# Mutating an antibody Fv against a Silvanigrellales polyhydroxyalkanoic acid system protein

Target, the polyhydroxyalkanoic acid system protein: MTMSYVIEEDINSVKSRLSNLIAQEIKKDYVKTSWNKNELIIKIEKMGTSEISIELKDDNGTVNICEVRRKIAMMHKPFASEVEKMVDDILGNKLGAQRA

Starting Fv: VH: EVQLVESGGGLVKPGGSLRLSCAASGFTFSQFAMHWVRQTPEKRLEWVATIRGFSGKKYFPDSVKGRFTISRDNAKNSLYLQMNSLRAEDTAVYYCARRALVNGGKPAFLPDVWGQGTTVTVSS VL: DIVMTQTPLSLSVTPGQPASISCKSSQRLLGSSGNNYLNWYLQKPGQSPQLLIYYASNRLSGVPDRFSGSGSGTDFTLKISRVEAEDVGVYYCMQQLSYIHTFGGGTKVEIK

A model of the two together, with the target as the first chain:
Amino acid sequence: MTMSYVIEEDINSVKSRLSNLIAQEIKKDYVKTSWNKNELIIKIEKMGTSEISIELKDDNGTVNICEVRRKIAMMHKPFASEVEKMVDDILGNKLGAQRA
Amino acid sequence: EVQLVESGGGLVKPGGSLRLSCAASGFTFSQFAMHWVRQTPEKRLEWVATIRGFSGKKYFPDSVKGRFTISRDNAKNSLYLQMNSLRAEDTAVYYCARRALVNGGKPAFLPDVWGQGTTVTVSS
Amino acid sequence: DIVMTQTPLSLSVTPGQPASISCKSSQRLLGSSGNNYLNWYLQKPGQSPQLLIYYASNRLSGVPDRFSGSGSGTDFTLKISRVEAEDVGVYYCMQQLSYIHTFGGGTKVEIK
Repeated sequence: MTMSYVIEEDINSVKSRLSNLIAQEIKKDYVKTSWNKNELIIKIEKMGTSEISIELKDDNGTVNICEVRRKIAMMHKPFASEVEKMVDDILGNKLGAQRA
Repeated sequence: EVQLVESGGGLVKPGGSLRLSCAASGFTFSQFAMHWVRQTPEKRLEWVATIRGFSGKKYFPDSVKGRFTISRDNAKNSLYLQMNSLRAEDTAVYYCARRALVNGGKPAFLPDVWGQGTTVTVSS
Repeated sequence: DIVMTQTPLSLSVTPGQPASISCKSSQRLLGSSGNNYLNWYLQKPGQSPQLLIYYASNRLSGVPDRFSGSGSGTDFTLKISRVEAEDVGVYYCMQQLSYIHTFGGGTKVEIK
């Protein structure tokens, strides 16, 4: 299921809070995260690399948070599913974004 | 059930101050931007202030900028409007309102729930 | 601030007949996403304002389909295809192009 959320907040405040929440909530040594401008890149590095990318776009004071790319190695599917559930929980329950 | 209850209205002299409160219940208050909107005796609607949920960014029209302050206490589910240097033109019913994603054909954040209002009268 | 001008100021309508309300803005309300940030509210007697139409033409869930919104840029219209007794009240347009929101002066709709 492709992640798609919206939140009525300042985009820089969303990036900062999302970064802090990920650091707090995802404590797995095989998960690495980074930002490329407004794109959050989540890598699964465990005997190979998988990647999920989430883009933030500001639209008139509303931030759209959408999964824009996914590259998941076959052996990583269980780990990717778990990470996606954690990110989904962070977006909905911790950040307070609403599914679009 | 989302509920917003305003309080703190009353009669005040020009130049005076008054603090309005809005008690929120039935939702996770800290996740929602909030408004104050007033309705004058002539039935005109005027937006007065907005405050964002966790960023706390605030917005005011020129008519009240520098005189009014909006604040929130997310731990107490409370929204406040501090009104200073009050003028006769500030006489109105003051509503608080929540901004939320509405159900429709297109997603949008809009004031979806309004309180019943509290009356402020500025008169000598 | 963006000035919103509503016409007419009042409207007296025979039940079952159409009604039309105009709202004009002092600047374009079209955002970069292609949305026109113009909303319509109804305030029934003794009640708080209630949203009817958002982003010019999108009807809120539960609003009867006799209400429709149209327009783009600076000129917007709310139409009621057949006015009913429950539609009486004051109609307001509101712009939210920016964080500064402004309302039209209102249009009172009555049954004659």

Numbering is sequential along each chain. Antibody residues are labelled heavy or light, and all others belong to the target.

The site runs from a strand bearing Val6, Ile7 and Glu8 into an acidic loop, Glu9 and Asp10. Around it lie helical residues, including Val14, Arg17 and Leu95, the turn from Asp58 to Gly61, and the C-terminal tail.

Every structure and outcome here comes from computational prediction, with no assay behind it. Each variant is compared with the baseline, the best design so far.

## Heavy R52E/F54N/light Y37H

Owing to these mutations, the predicted complex weakens sharply. Heavy Phe54 packs against Ile7, Glu9, Ser13, Val14, Arg17 and Leu95, of which asparagine keeps only Arg17. Heavy Glu52 loses arginine's hydrogen bonds to the Glu8 and Gly61 backbones and brings negative charge toward an acidic stretch. Light His37 still bonds to Asp59, so the heavy mutations are the likelier causes.

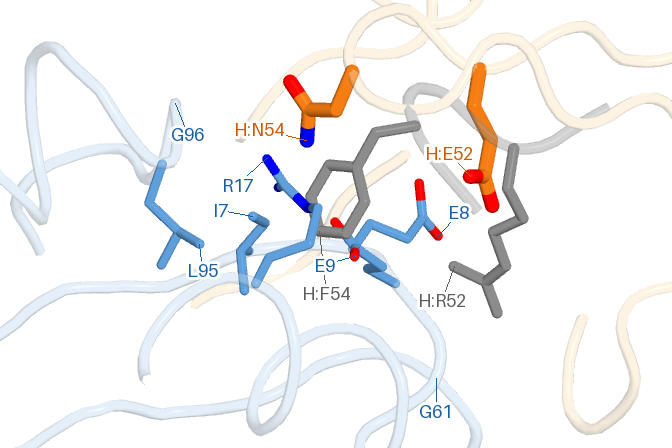
Heavy F54N/R52E near Glu8, Glu9 and Arg17, with old side chains gray, new ones orange and target residues blue. These views use one predicted model apiece and draw its polar contacts as dashes; the text counts only contacts that most of the models share.

## Heavy R99N/F109T/light Q96N

Note on this variant: predicted binding goes far down. No reliable pose emerges. In the baseline, heavy Arg99 forms a salt bridge with Glu8, and heavy Phe109 covers Val6, Ile7, Glu8 and Thr62. Short, neutral replacements probably supply neither the charge nor the coverage. Light Gln96 bonds to Asn60 through its backbone, leaving that mutation's role unclear.

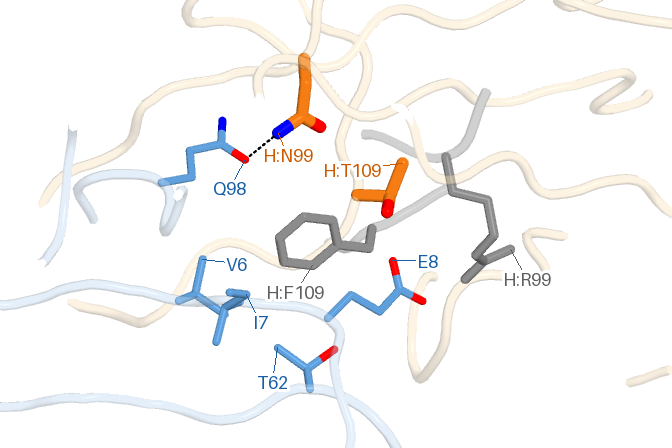
Heavy F109T/R99N with Val6, Ile7, Glu8 and Thr62.

## Heavy K57F/L101F/F109Y

Outcome: binder likely much looser than the baseline. Its placement is uncertain. Heavy K57F removes the charge that pairs with Asp10, while the other mutations enlarge side chains already resting against Val6. A lost salt bridge and crowding are both plausible.

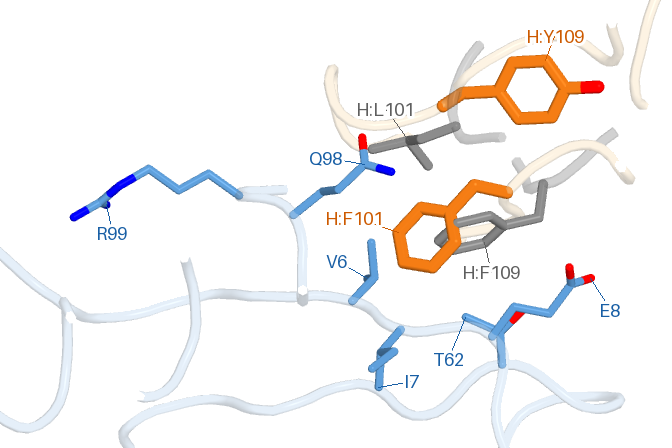
Heavy L101F/F109Y laid onto the baseline pose, beside Val6, Glu8 and Gln98.

## Heavy F54K/light S33G/Y99H

Set against the baseline, this variant's computed binding is far inferior. It finds no dependable pose. Heavy Lys54 would put a positive charge near Arg17 in place of a well-packed ring. Light Gly33 lacks the hydroxyl that bonds to Asp59, and light His99 offers Gly61 a smaller ring.

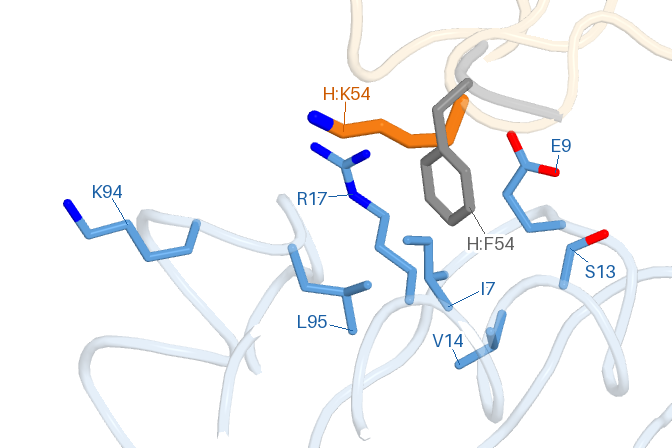
Heavy F54K laid onto the baseline pose, among Ile7, Val14, Arg17 and Leu95.

## Heavy S55R/L101H/F109L

Incorporating these mutations is predicted to reduce affinity greatly. The pose shifts, and heavy positions 53 and 55 lose their hydrogen bonds to Glu9, suggesting that arginine fits poorly where serine sits. Heavy His101 trades Val6 and Gln98 for Thr62, and heavy Leu109 makes no lasting contact in this pose.

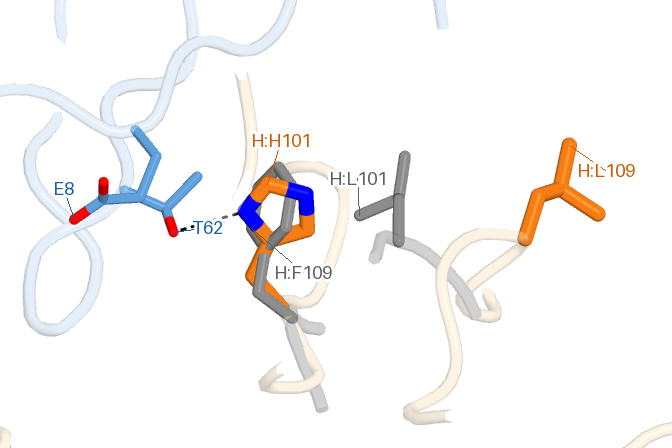
Heavy L101H/F109L near Glu8 and Thr62, with the old binder laid onto the new pose.

## Heavy R52T/L101S/F109N

Owing to these mutations, the modelled complex weakens. Heavy Ser101 and heavy Asn109 both hydrogen-bond to Glu8, but neither covers Val6. The pose shifts, and heavy Phe54 loses its packing against Glu9, Ser13 and Val14. The new polar bonds apparently do not repay the lost packing.

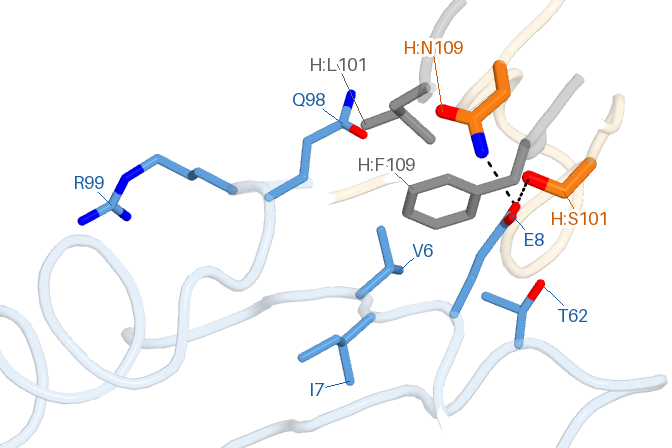
Heavy F109N/L101S with Val6, Glu8 and Gln98.

## Heavy A33S/F54Y/S55W

Note on this trio: expected binding drops steeply. The complex cannot be modelled with confidence. Heavy Trp55 replaces a small hydrogen-bond partner of Glu9 with a bulky ring, and heavy Tyr54 adds a hydroxyl that a partly hydrophobic patch may not accommodate. Heavy Ala33 only grazes Glu8, so its contacts explain little.

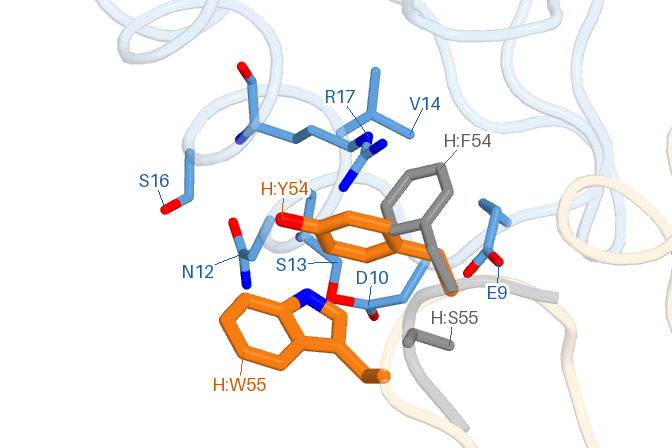
Heavy F54Y/S55W laid onto the baseline pose, near Glu9, Ser13, Val14 and Arg17.

## Heavy F54L/light S33E/Y37F

Outcome: binder likely far looser than the baseline. With no trustworthy pose, only the old contacts offer clues. Heavy Leu54 stays hydrophobic but lacks the broad aromatic face. The light mutations remove both hydroxyls that bond to Asp59 and put a carboxylate nearby.

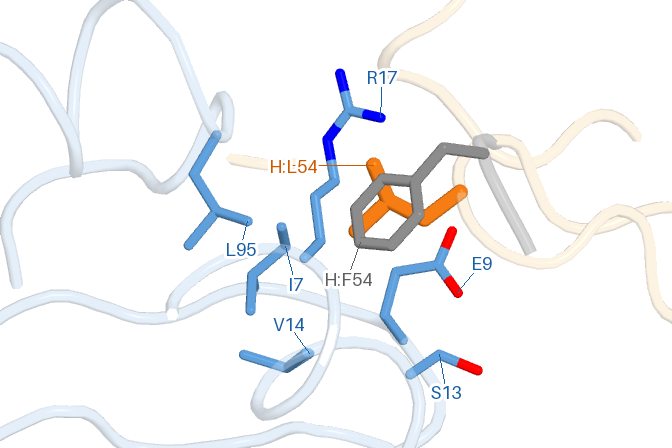
Heavy F54L laid onto the baseline pose, with Ile7, Val14, Arg17 and Leu95.

## Heavy G53S/S55N/light S33R

Compared with the baseline, this variant's predicted binding is inferior. Heavy positions 53 and 55 both let go of Glu9, perhaps because the loop needs glycine's flexibility or serine's short reach. Light Arg33 bonds to the Asp58 backbone and lies against Asp59, which seems insufficient to compensate.

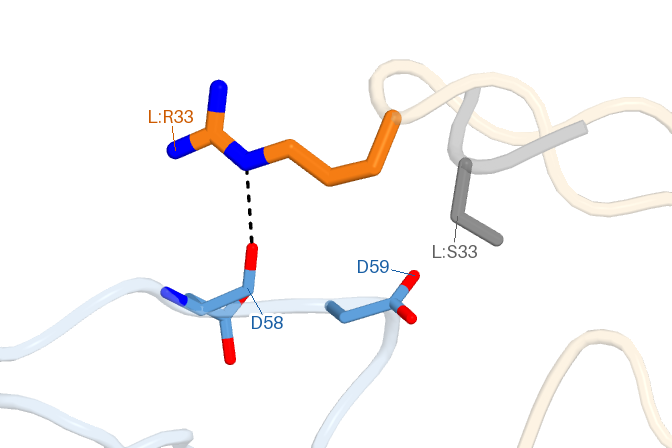
Light S33R beside Asp58 and Asp59.

## Heavy Q31H/L101Q/light N35D

Incorporating this set is expected to cut affinity severely. The pose is unresolved. Heavy Gln101 puts a polar group where leucine meets Val6 and Gln98, and heavy His31 alters the residue resting on Gly96. Light Asn35 has no stable contact to lose, though aspartate adds negative charge against an acidic site. No single cause is isolated.

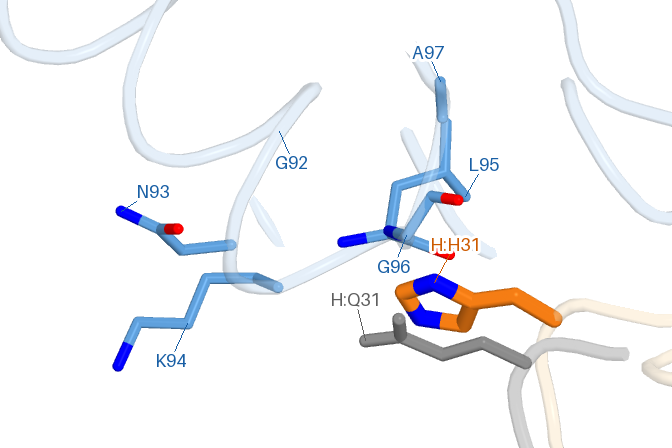
Heavy Q31H laid onto the baseline pose, near Asn93, Leu95 and Gly96.

## Heavy R52Y/F109L/light G31N

Owing to these mutations, the predicted complex strengthens, and all three enter the baseline. Heavy Tyr52 gives up arginine's hydrogen bonds but still lies against Glu8 and Glu9. Heavy Leu109 keeps Val6 and reaches Ala100, while light Asn31 only brushes Asn60.

Elsewhere, light Gln96 loses its bond to Asn60, but heavy Ala33 now packs against Glu8, light Tyr37 against Asp59 and light Tyr99 against Asn60. A closer overall fit may explain the gain. Heavy F109L also appears in an earlier losing variant, so its value may depend on its partners.

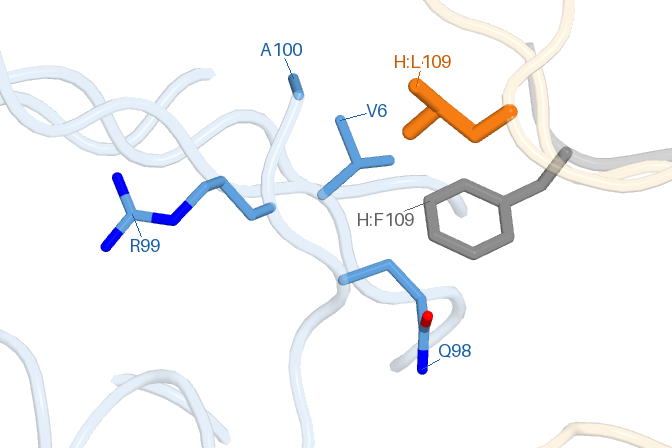
Heavy F109L near Val6 and Ala100, with the old binder laid onto the new pose.

## Heavy Y52F/L109V/light N35T

Note on this variant: computed binding falls far below the new baseline. The pose shifts. Heavy Phe52, lacking the hydroxyl, keeps Glu9 but leaves Glu8 for Gly61. Heavy Val109 loses Val6 and Ala100, possibly because it is too short, and light Thr35 loses a marginal contact with Asp59.

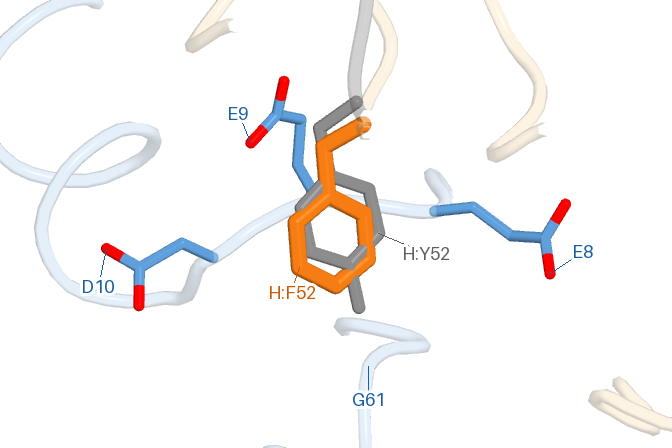
Heavy Y52F with Glu8, Glu9, Asp10 and Gly61.

## Heavy R99K/L101V/light S33D

Outcome: binder likely tighter than the baseline, and all three mutations carry forward. Heavy Lys99 preserves the Glu8 salt bridge and also packs against that residue. It and heavy Val101 each gain a backbone hydrogen bond to Gln98, which heavy Phe32 now contacts too. The smaller side chains may let the loop settle against the target's tail, although heavy Val101 gives up Val6.

Light Asp33 sits near the like-charged Asp59, and light Tyr37 loses its hold on that residue. The light mutation may therefore be a cost that the heavy pair outweighs, but it is not tested alone.

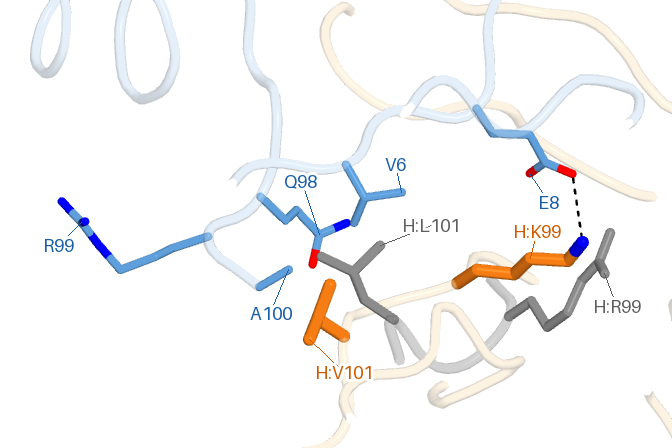
Heavy L101V/R99K near Val6, Glu8 and Gln98, with the old binder laid onto the new pose.

## Heavy A100Q/P107M/light H101Y

Against the updated baseline, modelled binding is far inferior. Heavy Pro107 rests on the target's Ala100, whereas methionine reaches to Val6, Ile7 and Glu8. Heavy Lys99 loses its Gln98 bond and heavy Leu109 its baseline contact with Glu8, suggesting that proline helps shape the loop. The other two mutated positions remain at the fringe of the interface.

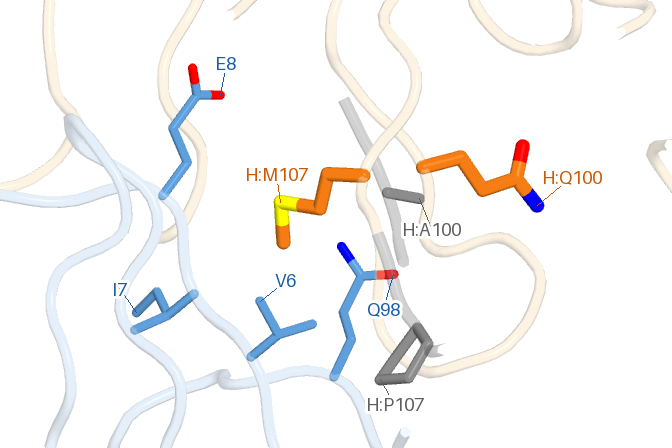
Heavy P107M/A100Q near Val6, Ile7, Glu8 and Gln98, with the old binder laid onto the new pose.

## Heavy Q31R/P107I/L109K

Incorporating these mutations is predicted to reduce affinity sharply. Heavy Arg31 keeps glutamine's contacts with the Asn93 backbone and Gly96, which points toward the other mutations. Heavy Ile107 loses the target's Ala100, and charged heavy Lys109 leaves Val6 and Glu8. The heavy Lys99 bond to Gln98 disappears again, as does the heavy His35 bond to Glu8.

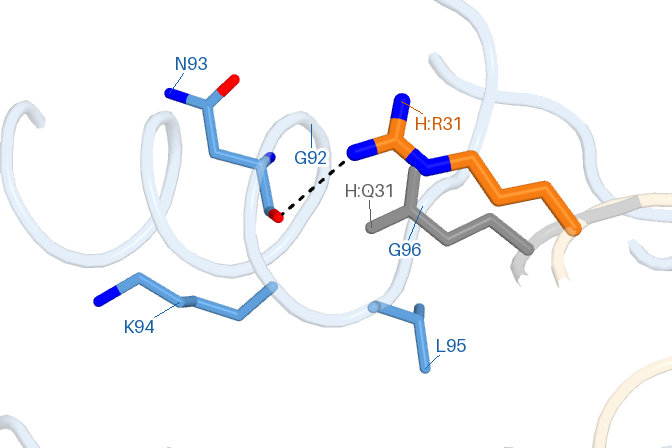
Heavy Q31R beside Asn93 and Gly96.

## Heavy F32L/Y52V/S55R

Owing to this set, the computed complex weakens greatly. No convincing pose is found. Two rings disappear: heavy Phe32 from Gln98, and heavy Tyr52 from Glu8, Glu9 and Asp10. Heavy Arg55 complements Glu9 in charge but may be too long to replace serine's close hydrogen bond.

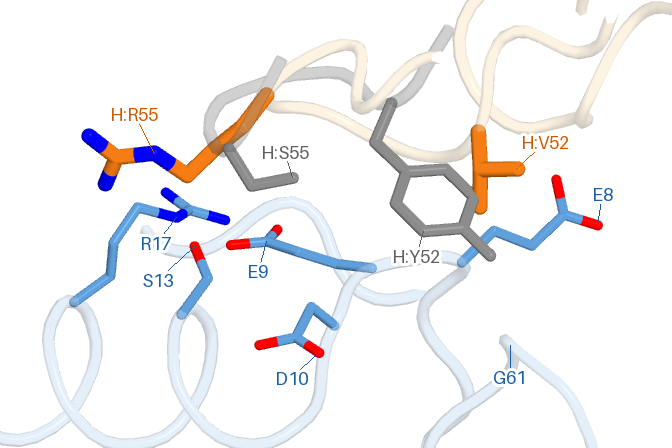
Heavy Y52V/S55R with Glu8, Glu9, Asp10 and Ser13.

## Heavy Q31K/F54Y/V101L

Note on this combination: predicted binding goes far down. The binding geometry is uncertain. Heavy Tyr54 again adds a hydroxyl to the ring that meets Val14 and Leu95. Heavy Lys31 may disturb the Asn93 bond, and restoring heavy Leu101 may undo the close approach to Gln98.

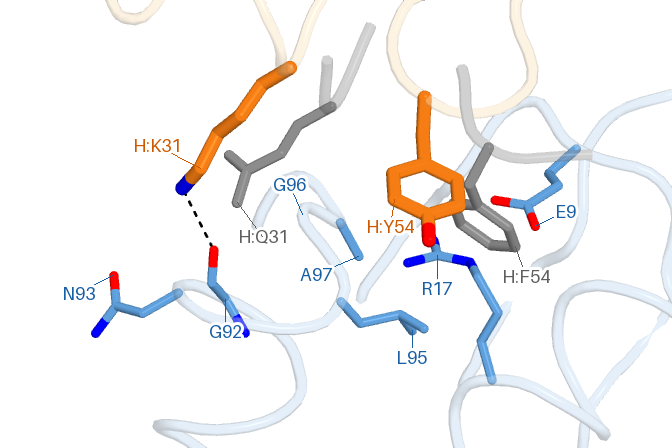
Heavy F54Y/Q31K with Glu9, Arg17, Asn93 and Leu95.

## Final design

The best design combines heavy R52Y/R99K/L101V/F109L with light G31N/S33D. It is predicted to bind far better than the start, with a confidently modelled interface.

Final Fv: VH: EVQLVESGGGLVKPGGSLRLSCAASGFTFSQFAMHWVRQTPEKRLEWVATIYGFSGKKYFPDSVKGRFTISRDNAKNSLYLQMNSLRAEDTAVYYCARKAVVNGGKPALLPDVWGQGTTVTVSS VL: DIVMTQTPLSLSVTPGQPASISCKSSQRLLNSDGNNYLNWYLQKPGQSPQLLIYYASNRLSGVPDRFSGSGSGTDFTLKISRVEAEDVGVYYCMQQLSYIHTFGGGTKVEIK

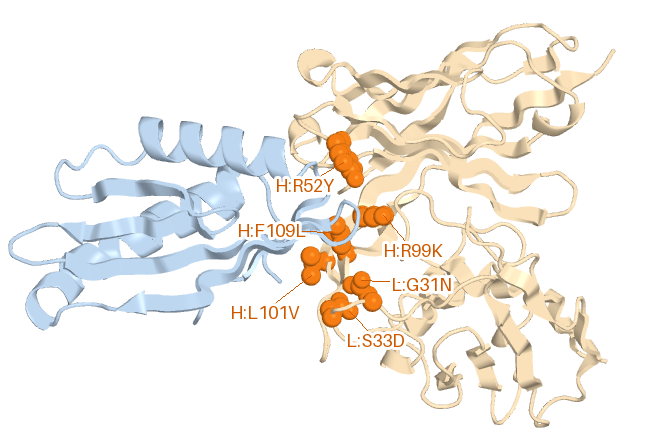
The final complex, with the target pale blue, the binder pale orange and side chains that differ from the start as orange spheres.

## What the target wants

The predictions favor a heavy-chain grip on the acidic stretch, although grouped mutations make each preference an inference. Glu8 pairs with heavy Lys99 and heavy His35, Glu9 with the small heavy Gly53 and heavy Ser55, and Asp10 with heavy Lys57. Heavy Tyr52 lies across all three. The neighboring helical patch favors heavy Phe54: every variant replacing it, even with tyrosine or leucine, fares far worse.

Toward the tail, the predictions favor moderately sized nonpolar side chains: heavy Val101 at Gln98, heavy Pro107 at the target's Ala100 and heavy Leu109 at Val6. Backbone bonds to Gln98 and the heavy Phe32 ring support them. Light Leu97 and light Tyr99 hold the Asn60 turn, while hydrogen bonds to Asp59 appear negotiable.

The predictions argue against enlarging heavy 53 or 55, removing the positive charge at heavy 57 or 99, and placing polar side chains at heavy 101 or 109. Adding positive charge simply because the site is acidic does not reliably help, so preserving the fit comes first.